The target is the ribonuclease VapC from a Gammaproteobacteria bacterium.

Target sequence: MAPIGVPVEASLAIANRRSDGNSVANLLVDTGFLVALYRRNDELHQSALRFLQGNREGLITVAPVIVEACHFLAIEARMHLLQWITREGLTVFEIPQAVYSKLAALMEKYRNLDCDLADVALLWLAAESRQRRILTVDERDFSTYRLPDRKRLELVEWMSADGSGERR

Starting minibinder: DEEREELRELIAELWRMLYSGWDVILFNLREEAEEDGDEEAREAYEELLAEFEAAEEAYEEAMAAV

A model of the two together, with the target as the first chain:
């Protein structure tokens, strides 16, 4: 295997520095938002596209979200999603081996929500990157999760009927 | 030098902020044009693609200048 680039912990430190003050911030992205972007018959497709056109913030997610999204996408959409990641339109973080015990603990804590790996991995990324804002279709579950400092995730509005986003 | 490197980073950040989703939008327009045979979608795709390629070229020229 060719050498892996910057370790995930260093990449997270870089993302954290960009979230300070008036600097560029990053938005967490779940499976539902990606599926809405790439499936033309998704009820939220136009809302996702309008949000993306106006968005000026970086987009971050975790590898389990990409795997999950691909289960819902046709082959052409899967191929383009990988191209988009390669061009750094979406930044994907790997889960270090040592983190899986934390993911198991999160899954046990929230077992009543029937959460999956993608959900707990996103919670881990939010805590490690100190990013709280998320693009999701699952408002109920993501309103329930809590970060280690007891703060809530902030659900970014993108699903509104008029879909008014900034285009520039 | 240090000032030039800071300018390169700023230009890259502004590019990502301005164009960070056009790739996905172009994909969806192309799929709509091809799958549905929609001439209006095909024209929108070609127009947006031309704009994106011009912006990408301008970005590359700006990066080379710093």
């Amino acid at each position: 295997m060719a050498p892996i680039g910057v370790p995930v912990e260093a990449s997270l430190a870089i993302a954290n520095r960009r979230s300070d003050g008036n600097s560029v911030a990053n938005l967490l992205v779940d499976t539902g938002f990606l599926v809405a972007l790439y499936r033309r018959n998704d009820e939220l497709h136009q809302s996702a596209l309008r949000f993306l056109q106006g968005n000026r913030e970086g987009l971050i997610t975790v590898a389990p979200v990409i795997v999950e999204a691909c289960h819902f996408l046709a082959i052409e959409a899967r191929m383009h999603l990988l191209q988009w990641i390669t061009r750094e339109g979406l930044t994907v973080f790997e889960i270090p081996q040592a983190v899986y015990s934390k993911l198991a603990a999160l899954m046990e804590k929230y077992r009543n929500l029937d959460c999956d790996l993608a959900d707990v991995a996103l919670l881990w990324l939010a805590a490690e990157s100190r990013q709280r804002r998320i693009l999701t279709v699952d408002e109920r579950d993501f309103s329930t999760y809590r970060l280690p400092d007891r703060k809530r995730l902030e659900l970014v509005e993108w699903m509104s009927a008029d879909g008014s986003g900034e285009r520039r | 030098d240090e000032e030039r490197e800071e300018l390169r980073e700023l230009i890259a950040e502004l590019w990502r902020m301005l164009y960070s989703g056009w790739d996905v939008i172009l994909f969806n327009l192309r799929e709509e044009a091809e799958e549905d045979g929609d001439e209006e979608a095909r024209e929108a795709y070609e127009e947006l693609l031309a704009e994106f390629e011009a912006a990408e070229e301008a970005y590359e020229e700006a990066m080379a200048a710093v």

Every structure and outcome here comes from computation, and no affinity has been measured.

## Variant 1: M17H and E31Q

With M17H and E31Q, predicted binding is essentially unchanged, so the starting design remains the running best. On the binder's first helix, Met17 rests against the target's Val24 and Arg56. As the pose shifts, histidine leaves Val24, hydrogen-bonds to the backbone of Arg56 and touches the neighboring Glu57. Further along, Gln31 removes a negative charge from beside the target's Glu76 but makes little contact. These sensible-looking exchanges bring no net benefit.

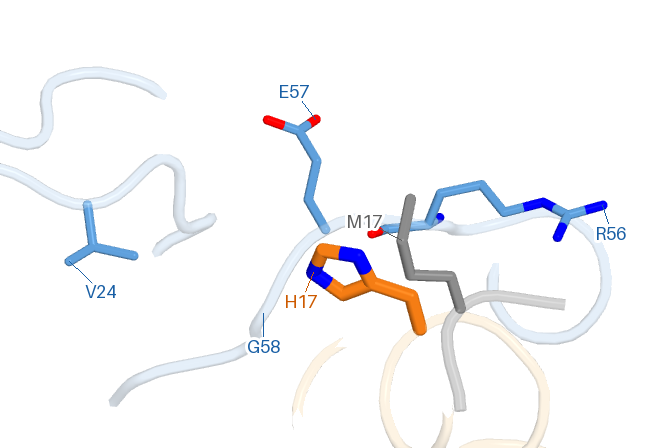
M17H near the target's Val24, Arg56 and Glu57, with the old side chain in gray, the new one in orange and target residues in blue. Dashes in these pictures mark polar contacts in a single prediction; the discussion ignores those that don't recur across predictions.

## Variant 2: F27K and E32K

F27K with E32K is predicted to bind far worse. The binder's Phe27 lies against Tyr38, Glu76, Ala77 and His80, all in target helices, while its Glu32 touches the target's Arg40. The variant cannot be placed reliably, so we have only the old contacts to reason from. Lysine probably replaces the aromatic ring poorly, and Lys32 could be repelled by Arg40.

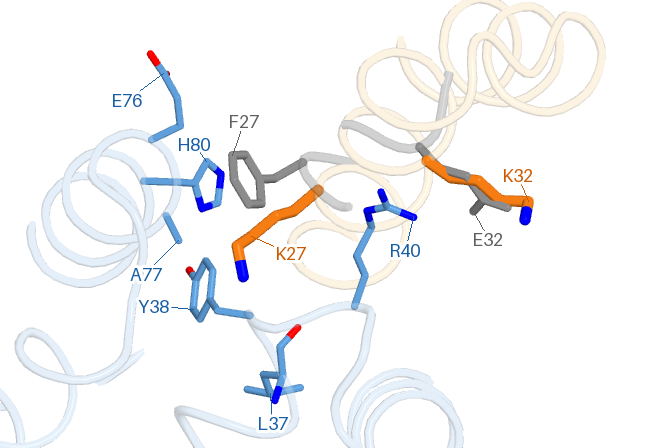
F27K and E32K laid onto the earlier pose, near the target's Tyr38, Arg40, Glu76 and His80.

## Variant 3: D23N and E31W

Next come D23N and E31W, a predicted loss. The binder's Asp23 forms a salt bridge with the target's Arg87, and its backbone hydrogen-bonds to the target's His80. Asparagine keeps roughly the shape but gives up the charge, while tryptophan adds considerable bulk at position 31. Either could be responsible, and the variant's pose is too uncertain to tell us more.

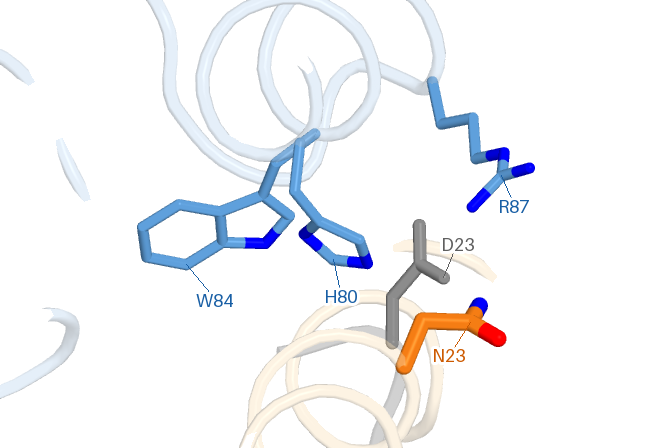
D23N beside the target's His80, Trp84 and Arg87.

## Variant 4: G21F and F27L

Together, G21F and F27L are predicted to weaken binding severely, and no dependable pose emerges. The binder's Gly21 only grazes the target's Leu52, but that need not mean there is room for a ring. Leucine keeps position 27 hydrophobic, yet lacks the broad, flat face that phenylalanine offers the target's Tyr38 and His80.

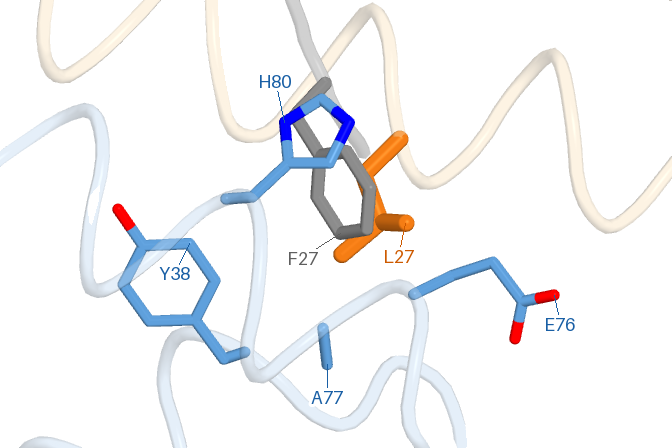
F27L among the target's Tyr38, Glu76, Ala77 and His80.

## Variant 5: G21F and E35T

Pairing G21F with E35T gives a design predicted to bind worse, with an unresolved placement. Threonine cannot keep the salt bridge from the binder's Glu35 to Arg40, in a target loop, and Phe21 may crowd the target's Leu52. Notice that the loss is smaller than when G21F came with F27L. That suggests losing Phe27 costs more than losing Glu35.

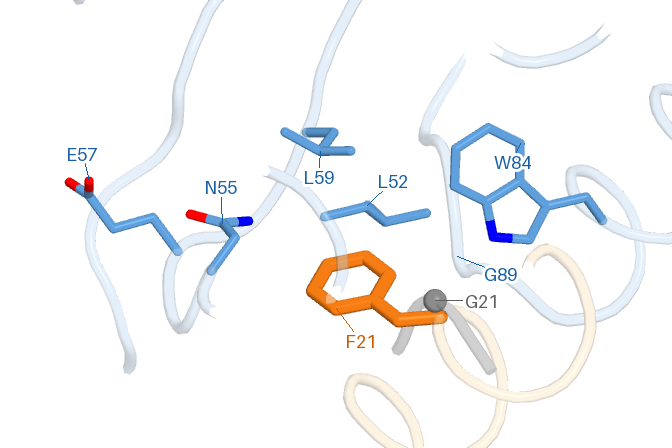
G21F near the target's Leu52, Asn55 and Trp84.

## Variant 6: F27A and D36S

F27A and D36S bring a large predicted loss. Alanine strips the binder's ring away from the target's Tyr38 and its neighbors. Serine removes the charge with which the binder's Asp36 pairs with the target's Arg40. With no trustworthy pose, we can only infer that the missing ring, the missing salt bridge or both do the harm.

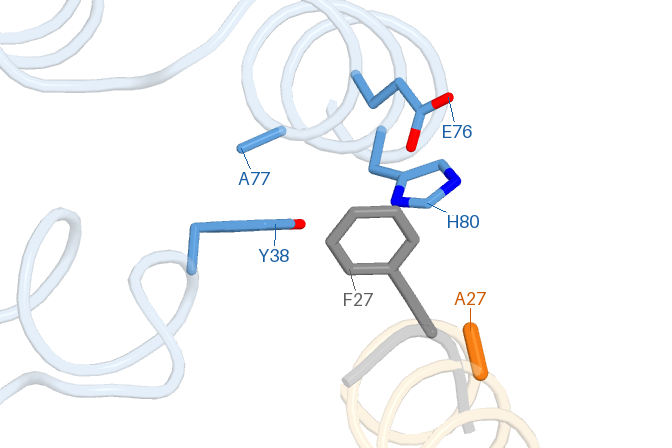
F27A with the target's Tyr38, Glu76, Ala77 and His80.

## Variant 7: F27K and E35Q

F27K returns alongside E35Q, and the pair is predicted to be highly damaging. Glutamine is a gentle replacement for the binder's Glu35, although it forfeits the salt bridge to the target's Arg40. Lys27 might in principle pair with the target's Glu76, but the complex is too uncertain to show that. Both lysine variants fare very poorly, which points toward their shared mutation.

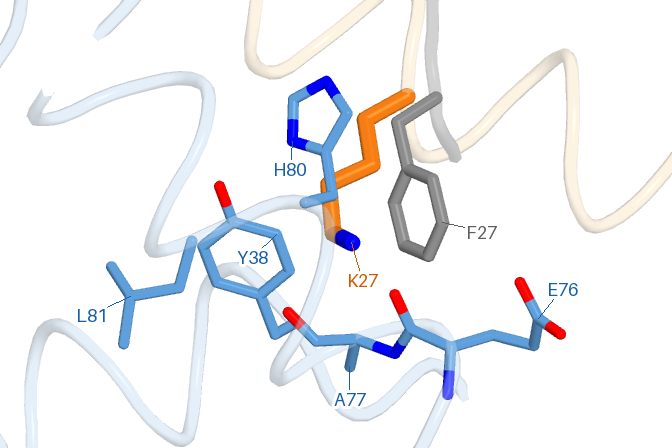
F27K laid onto the earlier pose, beside the target's Tyr38, Glu76, Ala77 and His80.

## Variant 8: D23R

On its own, D23R is predicted to bind much worse. Here we can assign the effect to a single mutation. The binder's aspartate paired with the target's Arg87, and arginine puts a longer, positive side chain in its place. There is no reliable new pose, but a salt bridge turned into repulsion is the natural explanation.

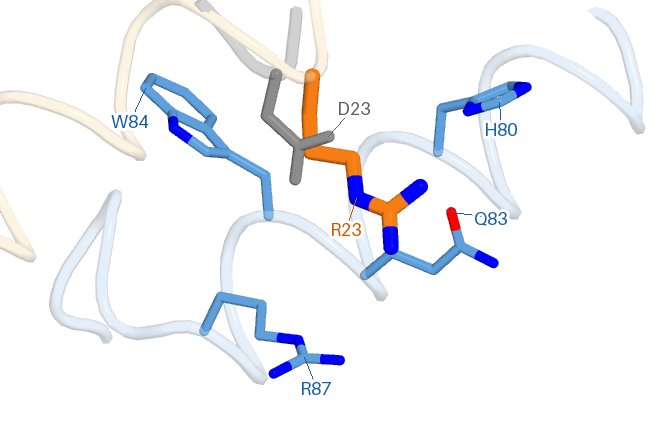
D23R near the target's His80, Gln83, Trp84 and Arg87.

## Variant 9: G21M and I25L

G21M plus I25L is predicted to weaken binding, leaving the binder's position in doubt. Its Ile25 sits against the target's Gln53, and leucine would offer the same volume with different branching. Methionine is the bigger change. Like phenylalanine earlier, it may be too large for the space by the target's Leu52, though neither is tested alone.

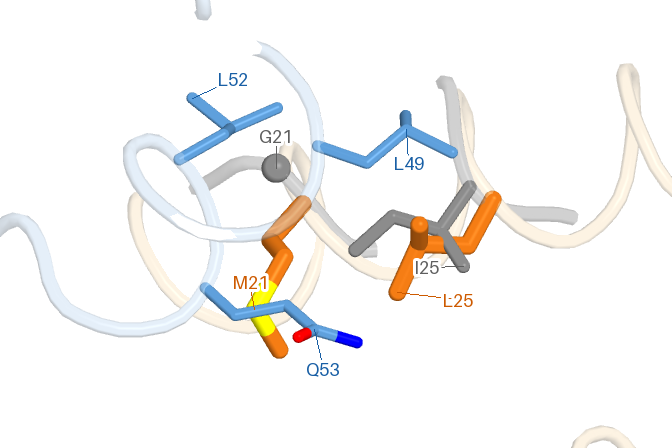
G21M and I25L beside the target's Leu49, Leu52 and Gln53.

## Variant 10: D23K and E31D

For D23K with E31D, the predicted loss is steep. Aspartate shortens the binder's side chain at position 31 and retains its negative charge near the target's Glu76. Lysine reverses the charge facing the target's Arg87. No convincing pose is found, but the resemblance to D23R makes that reversal the likelier cause.

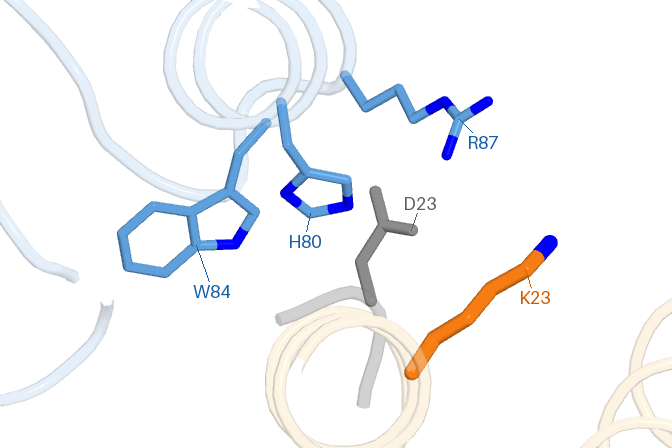
D23K laid onto the earlier pose, near the target's His80, Trp84 and Arg87.

## Variant 11: S20K and E32M

S20K and E32M are predicted to be damaging. The binder's Ser20 hydrogen-bonds to the target's Trp84 through its backbone. Lysine has the same backbone, but its long side chain may obstruct that close approach. Methionine removes the binder's acid next to the target's Arg40. The pose is unsettled, so the cause stays open, and the starting design is still the running best.

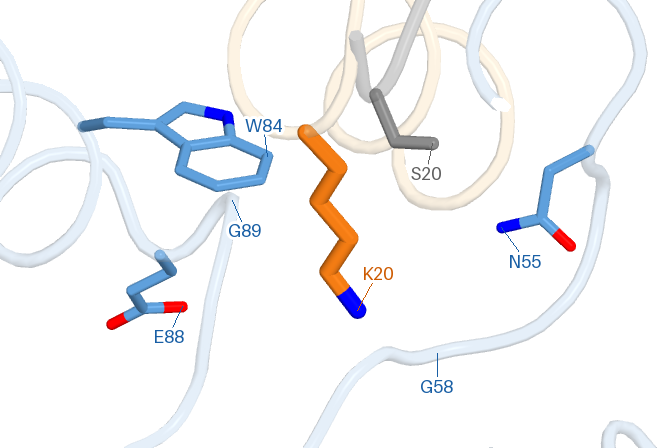
S20K laid onto the earlier pose, near the target's Asn55, Trp84 and Glu88.

## Variant 12: W15F

W15F is predicted to bind better, and it becomes the running best. Neither the old tryptophan nor the new phenylalanine, on the binder's first helix, keeps steady contact with the target, so the contacts do not explain the gain. The smaller ring might help that helix settle, but this is conjecture.

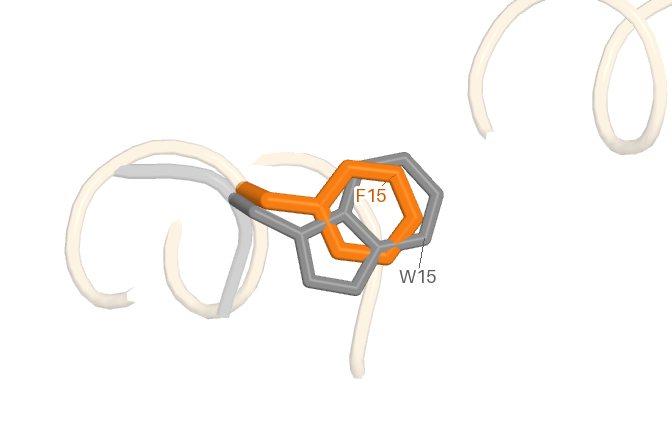
W15F with the old binder laid onto the new pose, and no target residue close enough to be drawn.

## Variant 13: A12R and S20G

Adding A12R and S20G yields a predicted gain, and both join W15F in the running best. The binder's Ala12 had no lasting target contact, and arginine just brushes the target's Glu88. Gly20 keeps the backbone hydrogen bond to the target's Trp84, so that bond does not need serine's hydroxyl. The pose shifts, and the binder's Leu18 leaves the target's Arg56. Less bulk at position 20 or a favorable charge at 12 could help, but we cannot separate them.

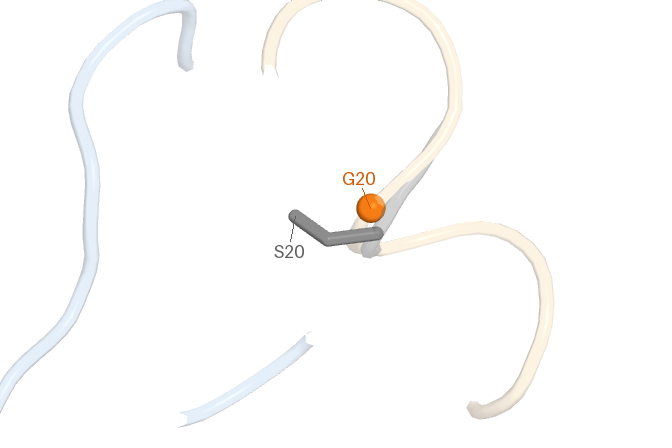
S20G with the old binder laid onto the new pose, and no target residue near enough to appear.

## Variant 14: I25Q and F52W

Against the new running best, I25Q with F52W is predicted to bind far worse. Gln25 still contacts the target's Gln53. On the binder's second helix, Trp52 only skims the target's Arg87, as phenylalanine did. The visible losses lie elsewhere. As the pose moves, the binder's Met17 leaves the target's Arg56, its Asn28 leaves the target's Leu49, and its Glu56 loses a salt bridge to Arg87. The harm may therefore come from reseating the binder.

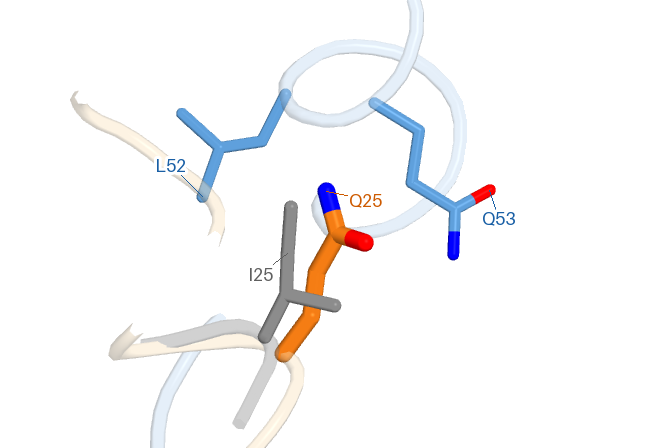
I25Q next to the target's Leu52 and Gln53.

## Variant 15: E31P and E35R

The combination of E31P and E35R is predicted to weaken binding. Position 31 trades a faint contact with the target's Glu76 for one with Arg40, and proline tends to distort a helix. Arg35 loses glutamate's salt bridge to Arg40 and finds no steady partner. In the shifted pose, the binder's Asp36 loses its bridge to Arg40 too, so this end of the helix probably holds less well.

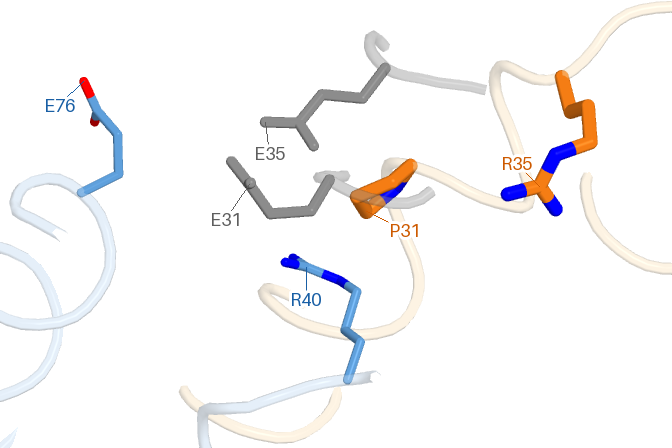
E31P and E35R near the target's Arg40 and Glu76.

## Variant 16: M17Q and N28I

A large predicted loss follows M17Q and N28I. The binder's Asn28 hydrogen-bonds to the backbone of the target's Leu37 and touches Leu49. Isoleucine contacts the target's Tyr38 and Leu49, but its side chain cannot make that bond. Gln17 meets the target's Val24, where methionine met Arg56. The pose shifts, adding some contacts but breaking the salt bridge from the binder's Glu56 to the target's Arg87. Extra hydrophobic contact apparently fails to compensate for the lost polar links.

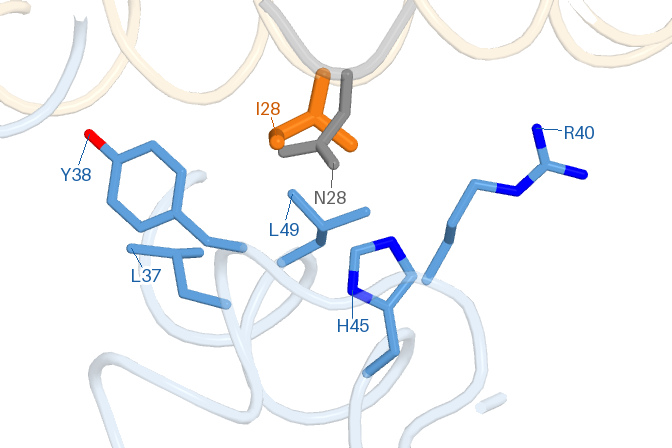
N28I among the target's Leu37, Tyr38, His45 and Leu49.

## Variant 17: R16Y and F27V

R16Y with F27V is predicted to be very damaging, and the binder cannot be placed with any assurance. Tyrosine removes the binder's positive charge near the target's Arg17, which seems harmless. Valine, however, is too short to cover the target's Tyr38, Glu76, Ala77 and His80 as Phe27 does. Given the earlier replacements of that ring, F27V is the stronger suspect.

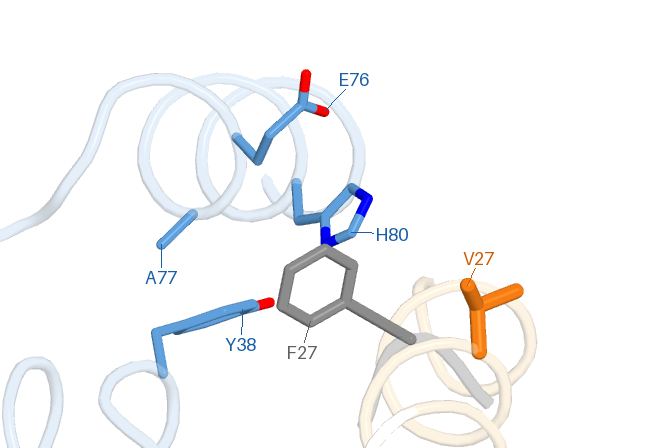
F27V beside the target's Tyr38, Glu76, Ala77 and His80.

## Variant 18: L10R and R16F

L10R and R16F are predicted to strengthen binding, and both enter the running best. Arg10 gives up leucine's contact with the target's Ile14. Phe16 removes the like charge near the target's Arg17 and lies along its Arg56, Glu57 and Gly58, where a loop meets a strand.

The pose adjusts. The binder's Glu13 gains a salt bridge to the target's Arg56, its Phe15 reaches the target's Glu88, and its Tyr19 takes over from Gly20 in the backbone hydrogen bond to the target's Trp84. The Met17 contact and the Glu56 salt bridge disappear from the binder. Phe16 plausibly drives the gain, although it is not isolated, and the tyrosine tried here earlier may have been masked by F27V.

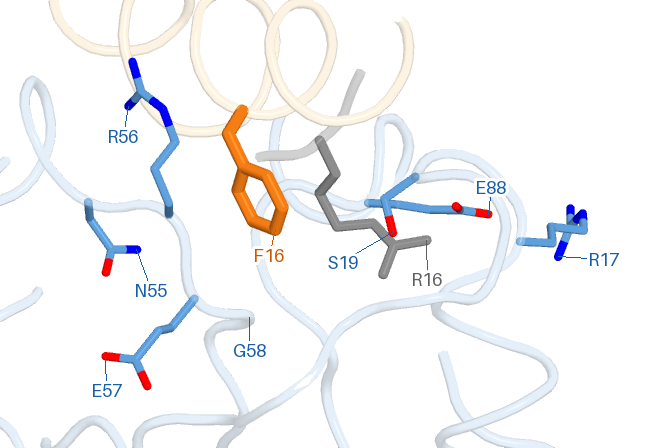
R16F near the target's Arg17, Arg56, Glu57 and Gly58.

## Variant 19: G21A and E32A

G21A with E32A is predicted to be advantageous, and the running best takes both. Ala21 sits against the target's Leu52, which glycine hardly reached. A methyl group seems to suit a space that phenylalanine and methionine may overfill. Position 32 has only marginal contact with the target's Arg40, before and after. Alanine also favors helices, so either mutation could contribute.

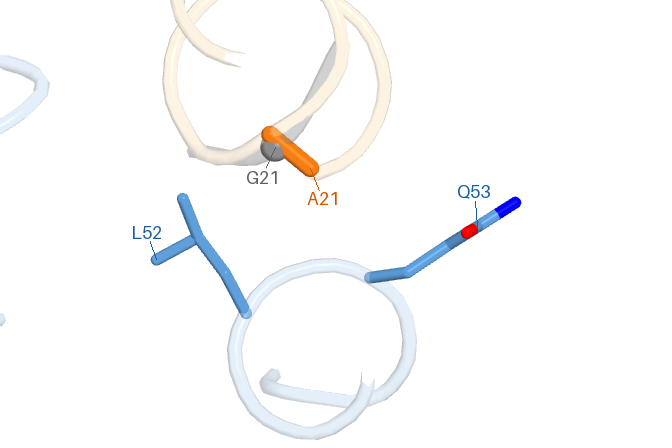
G21A beside the target's Leu52 and Gln53.

## What this target wants from a binder

The best design overall carries L10R, A12R, W15F, R16F, S20G, G21A and E32A. It is predicted to bind far better than the starting design, with a confidently modelled interface.

Final sequence: DEEREELRERIRELFFMLYGAWDVILFNLREAAEEDGDEEAREAYEELLAEFEAAEEAYEEAMAAV

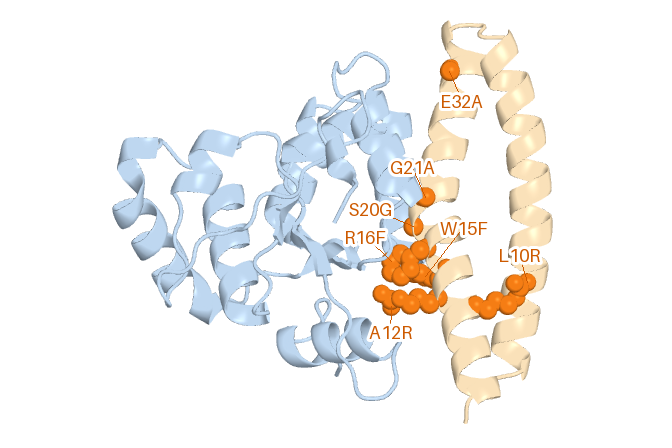
The whole final complex, with the target pale blue, the binder pale orange and side chains that differ from the start as orange spheres.

The predictions favor keeping the middle of the binder's first helix. Position 27 wants an aromatic ring against the target's Tyr38, Glu76, Ala77 and His80: every replacement comes with a large predicted loss, though always beside another mutation. Position 23 wants an acid facing the target's Arg87, and Asn28 supplies a hydrogen bond to the target's Leu37 backbone. The binder's Val24, never varied, nestles among the target's Leu37, Tyr38, Leu52 and Trp84, while its Ile25 meets the target's Gln53.

Around that core, the predictions favor small residues at binder positions 20 and 21, and phenylalanine at 15 and 16. The binder's Arg12 and Glu13 engage the target's Arg56 through a backbone hydrogen bond and a salt bridge, respectively. At the other end, the binder's Asp36 pairs with the target's Arg40, while position 32 can do without its acid.

Above all, the predictions argue against losing the ring at binder position 27 or putting a positive charge at 23. More tentatively, they disfavor bulk at 20 and 21, a hydrophobic replacement for Asn28, proline within the helix, and positive side chains facing the target's Arg40.